A nanobody against a DUF503 domain protein

The target is a DUF503 domain-containing protein from a Clostridiales bacterium. The site combines a helix, which carries both charged and small hydrophobic side chains, with a neighbouring strand. All structures and binding effects described here come from computation, with none measured in the laboratory.

Target sequence: MRHRSGGLPGREGGGRDRGLHRGGGPGLIVGTCLLRLHLSEARSLKDKRQVVTSLMTRLRTRFGVSVAELDEQETWQLATLGVACVSASETVCRRLLDNLVAWTERAGPFEVLEASIEIR

Starting binder, a nanobody of 125 residues: EVQLVESGGGLVQPGGSLRLSCAASGFTLSDYQMAWFRQAPGKEREGVSGILSRAGLTYYADSVKGRFTISSDNAKNTVYLQMNSLRPEDTAVYYCARGSREYYYSRDPSKFDYWGKGTLVTVSS

Predicted structure:
Amino acid sequence: MRHRSGGLPGREGGGRDRGLHRGGGPGLIVGTCLLRLHLSEARSLKDKRQVVTSLMTRLRTRFGVSVAELDEQETWQLATLGVACVSASETVCRRLLDNLVAWTERAGPFEVLEASIEIR
Amino acid sequence: EVQLVESGGGLVQPGGSLRLSCAASGFTLSDYQMAWFRQAPGKEREGVSGILSRAGLTYYADSVKGRFTISSDNAKNTVYLQMNSLRPEDTAVYYCARGSREYYYSRDPSKFDYWGKGTLVTVSS
């Protein structure tokens, strides 16, 4: 802990850690997105695995995100994916995840039933 | 206070067009999912179209796809539904609704927490 009050001019807000404020130094923002998908053309669990694996690879490649399938539903028509990204900027994370959701809605034979974006 | 006011309903012949408007106040429209639902007499309320303008995401019920277009004007805090090639089965009260959370998209009507009073659309042959 350092004393932050200085009587001297010329000290910019002083690298003081505003431990009680918005945080003077966290360069880490984590954005997450939960996606629920309807796989309109899947006809088997094998089809589901192929579609979901391809989608996760495309999401990682296109957006540079971490992606995992989150549930083990036996229904080949549904899938739940978890997505995470990191950035120094809340706005950048939100824009990336917004773009990711919109792209996913257009990307294949599936529909986005639900999407939830959170910044942590 | 959140308010949604629909307008633009009316009587139209089959094949005609109408444009519905939903003027929103009390929140920033682009932060929330907005949707149109409709309810015909004796039927359950059903989703028609929705938009999350921040993400550029839109959806349409199969029954209206290709005929209806949802859009928004964020400067006017207003959502529109352009309805073309109207059919008698499109007759219903149309409701504008706002999703319950920022950064949240769902097709489930239970995830919408504010509703307008509705505007009646009648398509009469």

Residues are numbered sequentially along each chain, without an antibody numbering scheme. At the outset, the binder's CDR2 rests on the target helix around Asp98, Val101 and Glu105, while CDR3 forms backbone hydrogen bonds with the target strand at Leu113, Ala115 and Ile117. Each variant is made from, and compared with, the parent sequence, meaning the best design so far.

Once L57K is made, the binder is predicted to grip the target more loosely than the parent sequence does. Leu57 in CDR2 lies against target Val101 and Glu105. A lysine might in principle pair with the glutamate, but the variant has no reliable bound pose, suggesting that leucine's hydrophobic contact matters more.

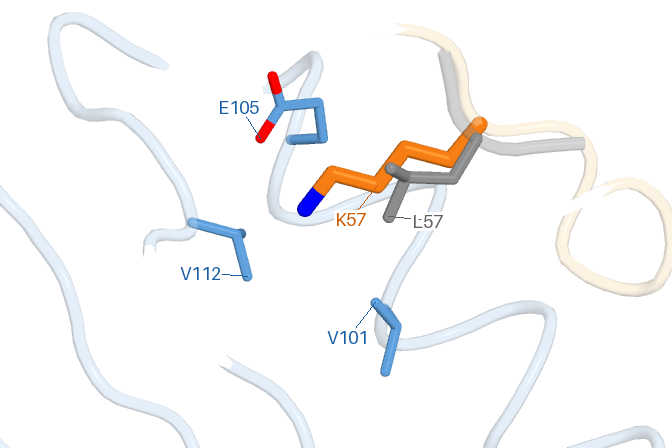
L57K is laid onto the parent's pose, with the old side chain gray, the new one orange, and target Val101, Glu105 and Val112 blue. In every panel, a dashed line is a polar contact in that particular model; the text counts only contacts that most of the models share.

The L57N and Y104M double mutant looks like a step backward in the prediction. It puts a polar amide in place of the same leucine and removes the CDR3 tyrosine that covers target Glu114 and Ser116 and hydrogen-bonds to Glu114. The binder cannot be placed with confidence, and the two effects cannot be separated.

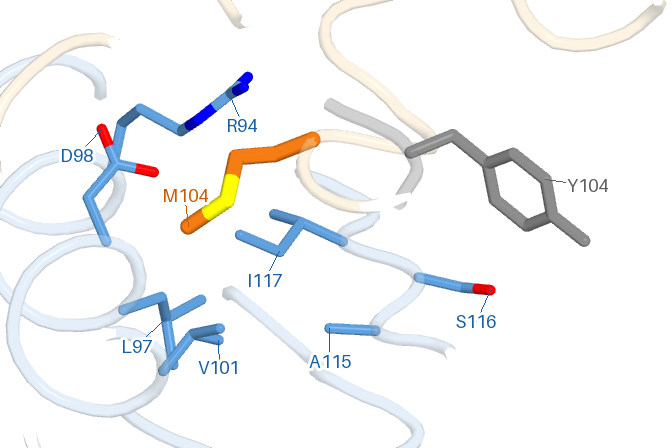
Y104M is shown with target residues including Arg94, Asp98, Ser116 and Ile117.

With Y105W, binding is expected to decrease relative to the parent sequence. Binder Tyr105 nestles against target Val112, Glu114 and Ala115, pairing its backbone with that of Ala115. Tryptophan may be too bulky to preserve this arrangement, though the pose is too uncertain to tell.

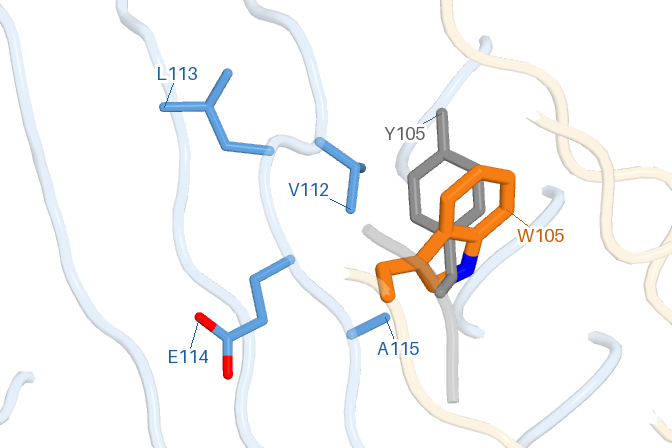
Y105W is shown with the target strand from Val112 to Ala115.

The L57G variant loses predicted affinity. Glycine removes the side chain that meets target Val101 and Glu105 and makes the backbone more flexible. Either effect could explain why no well-defined complex emerges.

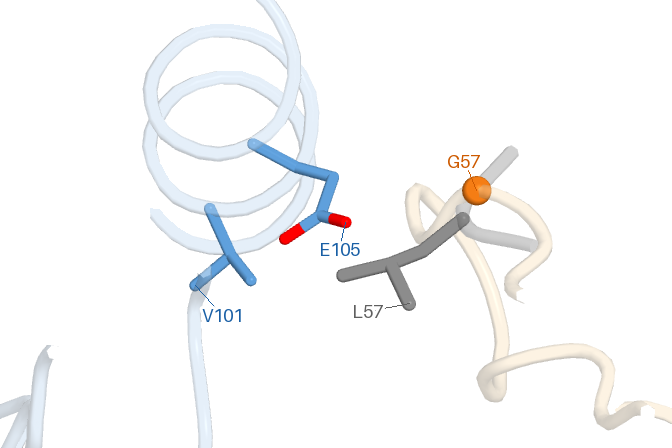
L57G is laid onto the parent's pose beside target Val101 and Glu105.

The binder is next changed by R107N, and modelled binding is impaired. Arg107 in CDR3 ties the two parts of the site together, with a salt bridge to target Glu105 and a backbone hydrogen bond to Leu113. The variant's placement is unresolved, but a short, neutral asparagine cannot supply that salt bridge.

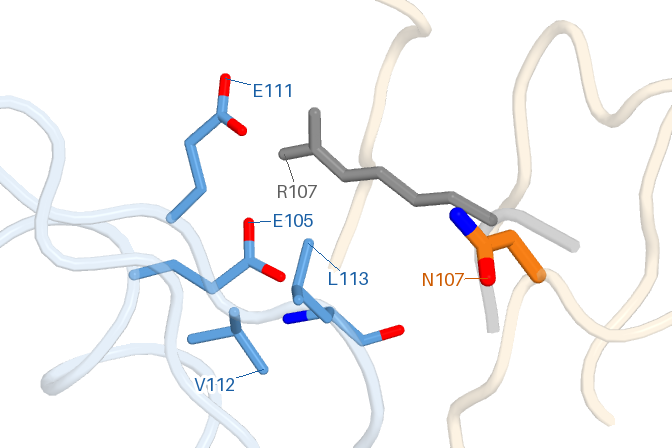
R107N is shown with target Glu105, Glu111, Val112 and Leu113.

Once L57Y is introduced, the computed interaction weakens, leaving no dependable pose. Since lysine, glycine and now a large aromatic all fall short, the patch at target Val101 seems to prefer a medium-sized aliphatic side chain.

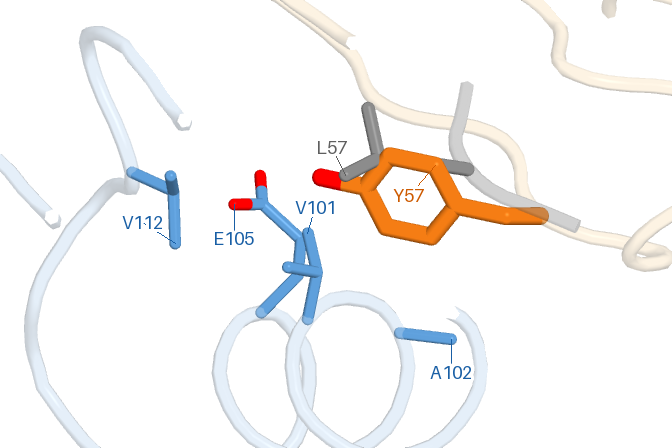
L57Y is shown with target Val101, Ala102, Glu105 and Val112.

With S106M, the binder is predicted to hold the target less tightly than the parent sequence does. Ser106 in CDR3 only grazes target Leu113 and Glu114, and methionine's contacts cannot be assigned. The cause is unclear, although there may be little room between binder Tyr105 and Arg107, both of which pair with the strand.

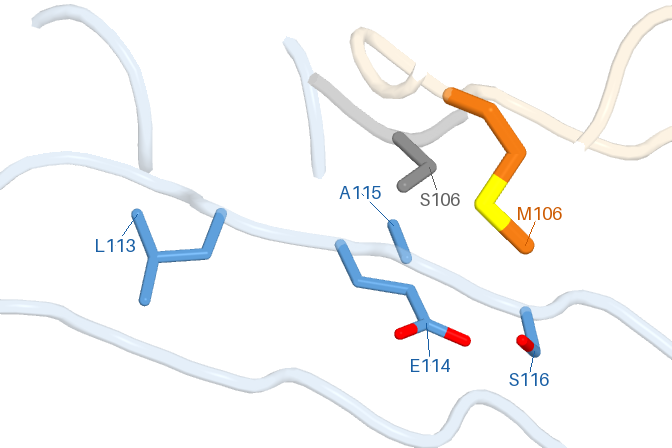
S106M is shown with the target strand from Leu113 to Ser116.

The Y103F and Y105N double mutant looks like a setback for predicted binding. Binder Tyr103 leans on target Arg94 and Ile117 and shares a backbone hydrogen bond with Ile117. Phenylalanine keeps that ring, whereas asparagine at 105 gives up the ring lying on the strand. The latter is the larger chemical change, but with two mutations and no trustworthy pose, neither can be singled out.

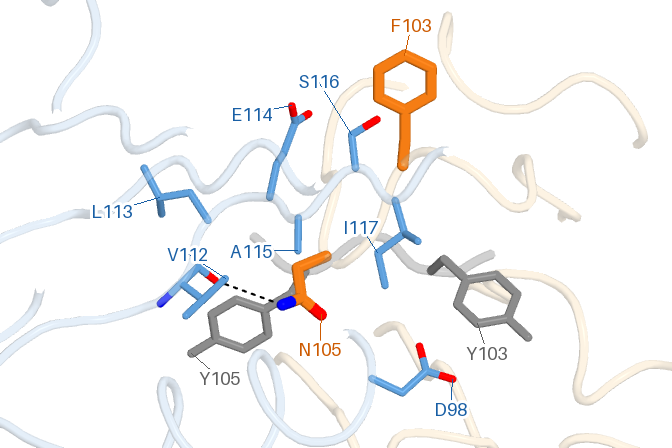
Y103F and Y105N are shown with target Asp98 and the strand from Val112 to Ile117.

With R101S, binding is expected to increase relative to the parent sequence. Arg101 in CDR3 forms a salt bridge with target Glu118, while serine makes no lasting contact. Elsewhere, binder Arg54 gains a salt bridge to target Asp98, and binder Leu57 loses touch with Glu105. Releasing the Glu118 link may let CDR2 settle better on the helix. This variant becomes the parent sequence.

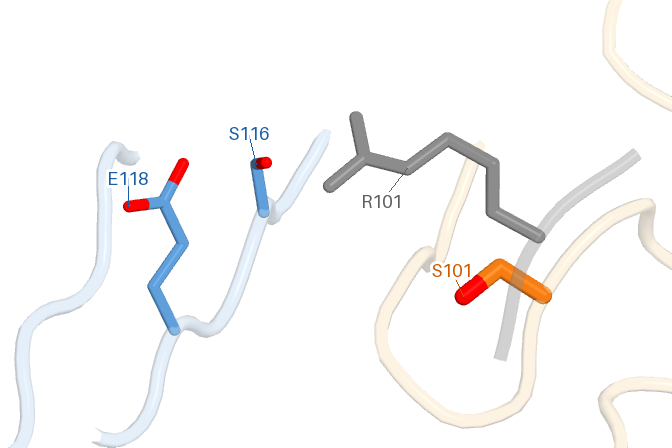
R101S is shown with target Ser116 and Glu118.

The R107F variant loses a great deal of predicted affinity. In the current parent, Arg107 forms salt bridges with target Glu105 and Glu111, lies against Glu111, and hydrogen-bonds to the backbones of Val112 and Leu113. Phenylalanine offers this acidic corner neither charge nor a side-chain donor, which probably explains why no convincing pose remains.

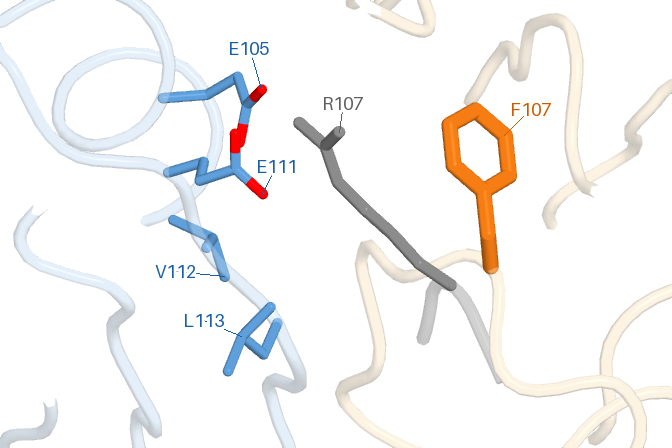
R107F is laid onto the parent's pose beside target Glu105, Glu111, Val112 and Leu113.

The binder is changed by Y103W and Y105R together, and what follows is a severe impairment of modelled binding. Besides their packing, binder Tyr103 now hydrogen-bonds to target Arg94, and binder Tyr105 to target Glu105. A larger ring and a flexible cation presumably cannot reproduce this fit, but the pose is uncertain and either mutation could be responsible.

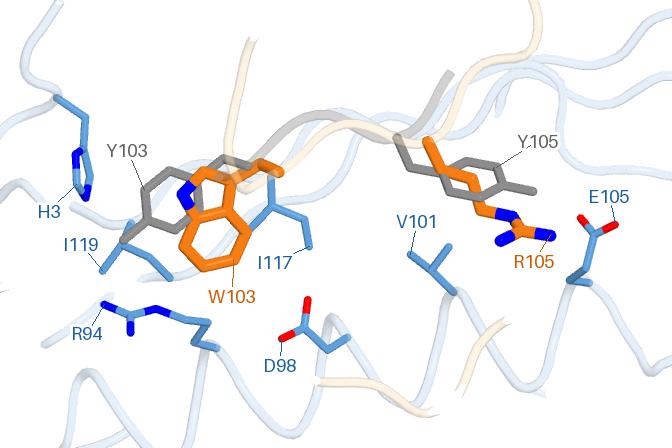
Y103W and Y105R are laid onto the parent's pose with target residues including Arg94, Asp98, Glu105 and Ile117.

Once E102P is introduced, the computed interaction persists essentially unaltered. Glu102 in CDR3 has no consistent target partner, and proline only brushes target Arg94. Binder Tyr59 picks up contact with target Glu105, but with no net benefit the mutation is not kept.

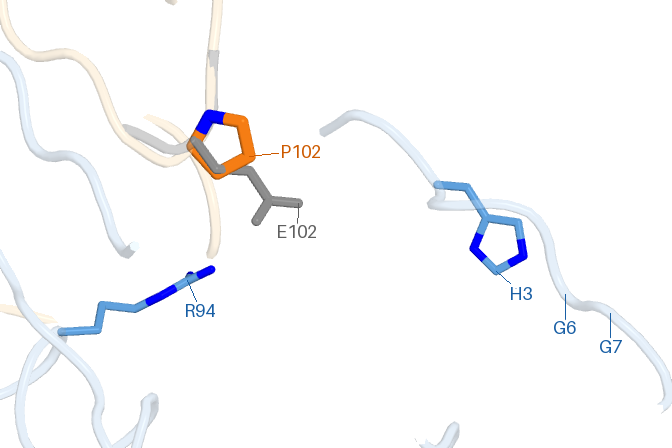
E102P is shown with target His3, Gly6, Gly7 and Arg94.

Once G99P and S100D are made, the binder is predicted to grip the target more tightly than the parent sequence does. Neither CDR3 position keeps contact with the target before or after, so contacts do not explain the gain. Replacing glycine with proline might stiffen the loop in a useful shape, but the aspartate could equally contribute. Both join R101S in the parent sequence.

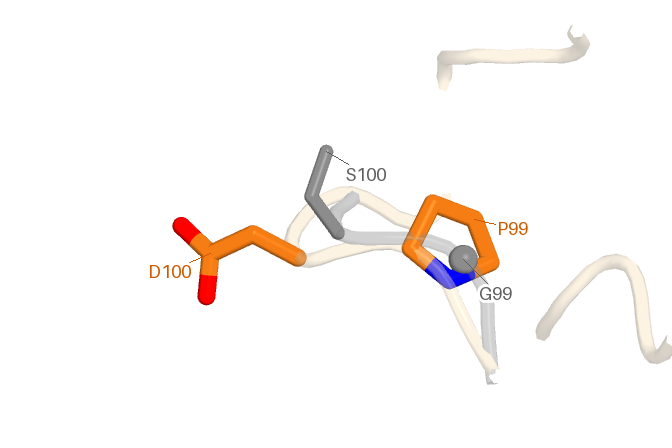
G99P and S100D are shown with no target residue near enough to draw.

The R54K mutant looks like a large step backward in the prediction. Arg54 in CDR2 rests on target Asp98 and forms a salt bridge with it, despite the positive charge of target Arg94 nearby. Lysine carries the same charge yet holds no stable contact. The reach and flat, multiple-donor head of arginine therefore appear to matter.

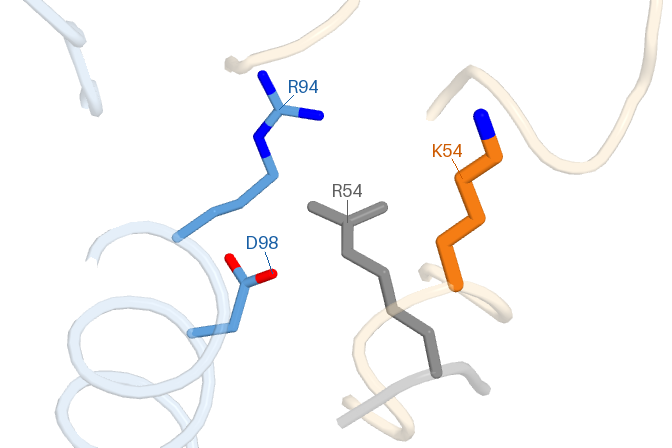
R54K is shown with target Arg94 and Asp98.

With Y59Q, binding is expected to fall relative to the parent sequence. Tyrosine and glutamine at this CDR2 position both touch target Glu105, but the variant loses the hydrogen bond from binder Tyr105 to that glutamate. The ring of Tyr59 may hold the glutamate in place for its other partner.

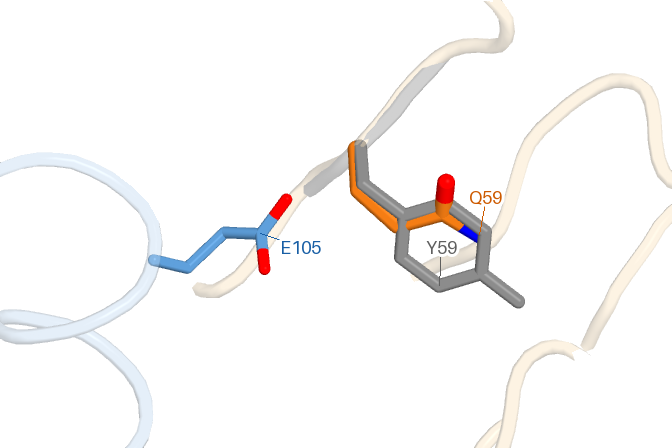
Y59Q is shown with target Glu105.

The D31E variant roughly keeps its predicted affinity. Asp31 in CDR1 scarcely reaches target Arg94, whereas the longer glutamate forms a salt bridge, and binder Arg54 and Glu102 also close in on that arginine. The cost of desolvating and ordering these charged side chains may cancel the benefit. The parent sequence retains Asp31.

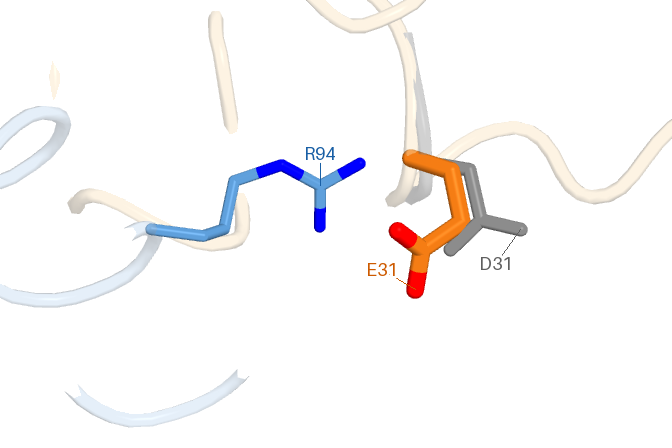
D31E is shown with target Arg94.

The binder is changed by Y104F, and modelled binding is enhanced. The ring still covers target Glu114 and Ser116, but the hydrogen bond to Glu114 goes, and binder Lys111 forms a salt bridge with that glutamate instead. Removing the hydroxyl plausibly frees the carboxylate for a charged partner. Binder Tyr103 also gains contact with target Asp98, while target Arg94 loses both its unfavorable closeness to binder Arg54 and a salt bridge that binder Glu102 makes in the parent. Y104F is carried forward.

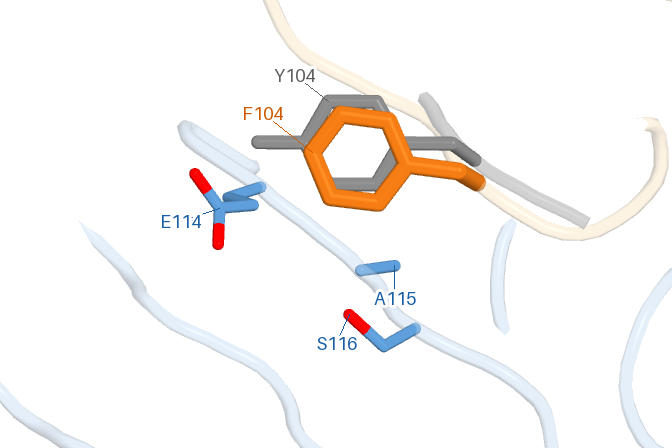
Y104F is shown with target Glu114, Ala115 and Ser116.

Once A55Y and the reversion F104Y are introduced, the computed interaction weakens sharply. Ala55 in CDR2 touches target Asp98, and tyrosine adds a hydrogen bond to it and contact with target Arg95. Binder Tyr104 regains its hydrogen bond to target Glu114. In exchange, the binder loses the Lys111 salt bridge, the Tyr59 contact with target Glu105, and the Arg107 bond to the backbone of target Val112. The reversion undoes an earlier gain, and the bulk at 55 may also displace the binder, though A55Y is never tested alone. Neither is kept.

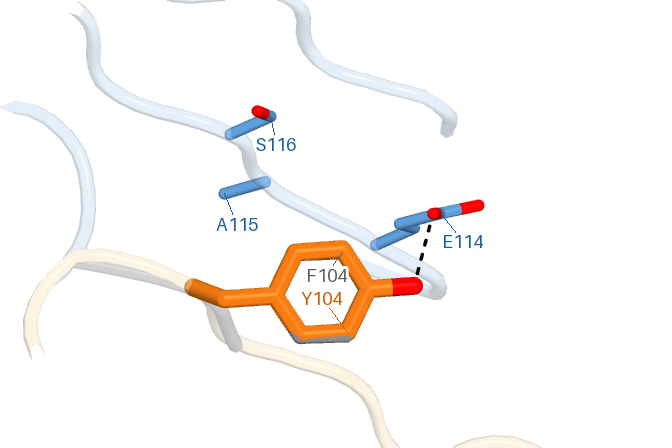
F104Y is shown with target Glu114, Ala115 and Ser116.

The best design overall carries G99P, S100D, R101S and Y104F. It is predicted to bind far better than the starting nanobody, and its interface is modelled with confidence.

Final sequence: EVQLVESGGGLVQPGGSLRLSCAASGFTLSDYQMAWFRQAPGKEREGVSGILSRAGLTYYADSVKGRFTISSDNAKNTVYLQMNSLRPEDTAVYYCARPDSEYFYSRDPSKFDYWGKGTLVTVSS

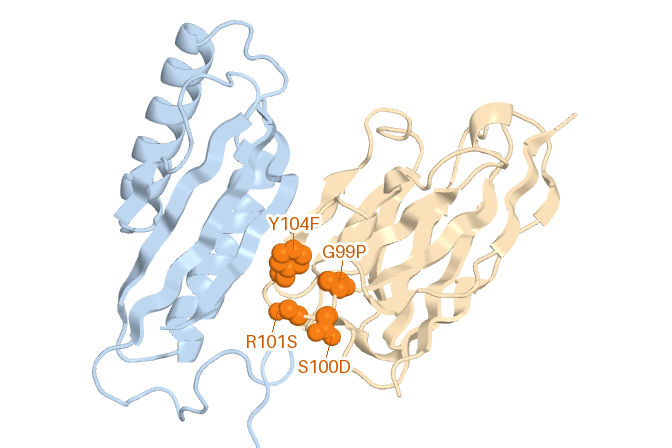
The final complex is shown with the target pale blue, the binder pale orange, and the side chains of G99P, S100D, R101S and Y104F as orange spheres.

Against this target, the predictions favor a CDR3 that pairs with the strand through the backbones of binder Tyr103, Tyr105 and Arg107 and covers it with aromatic rings. Tyrosine is the best residue tried at 105 and phenylalanine at 104, where it appears to leave target Glu114 to binder Lys111. Tyr103 is retained but never varied alone. The predictions also favor arginine at binder 54 for target Asp98, and at binder 107 for target Glu105 and Glu111. Against the helix, they prefer the binder's aliphatic Leu57 and aromatic Tyr59, and at the start of CDR3 they prefer Ser101 and the Pro99 and Asp100 pair, none of which holds the target directly.

The predictions argue against replacing either arginine, even with lysine at 54, and against making position 57 charged, tiny or aromatic. Extra bulk is disfavored at 105 and 106, and possibly at 55. Nor do they reward polar contacts for their own sake: a new salt bridge from position 31 brings no clear gain, while giving up polar contacts at 101 and 104 improves predicted binding as others form elsewhere.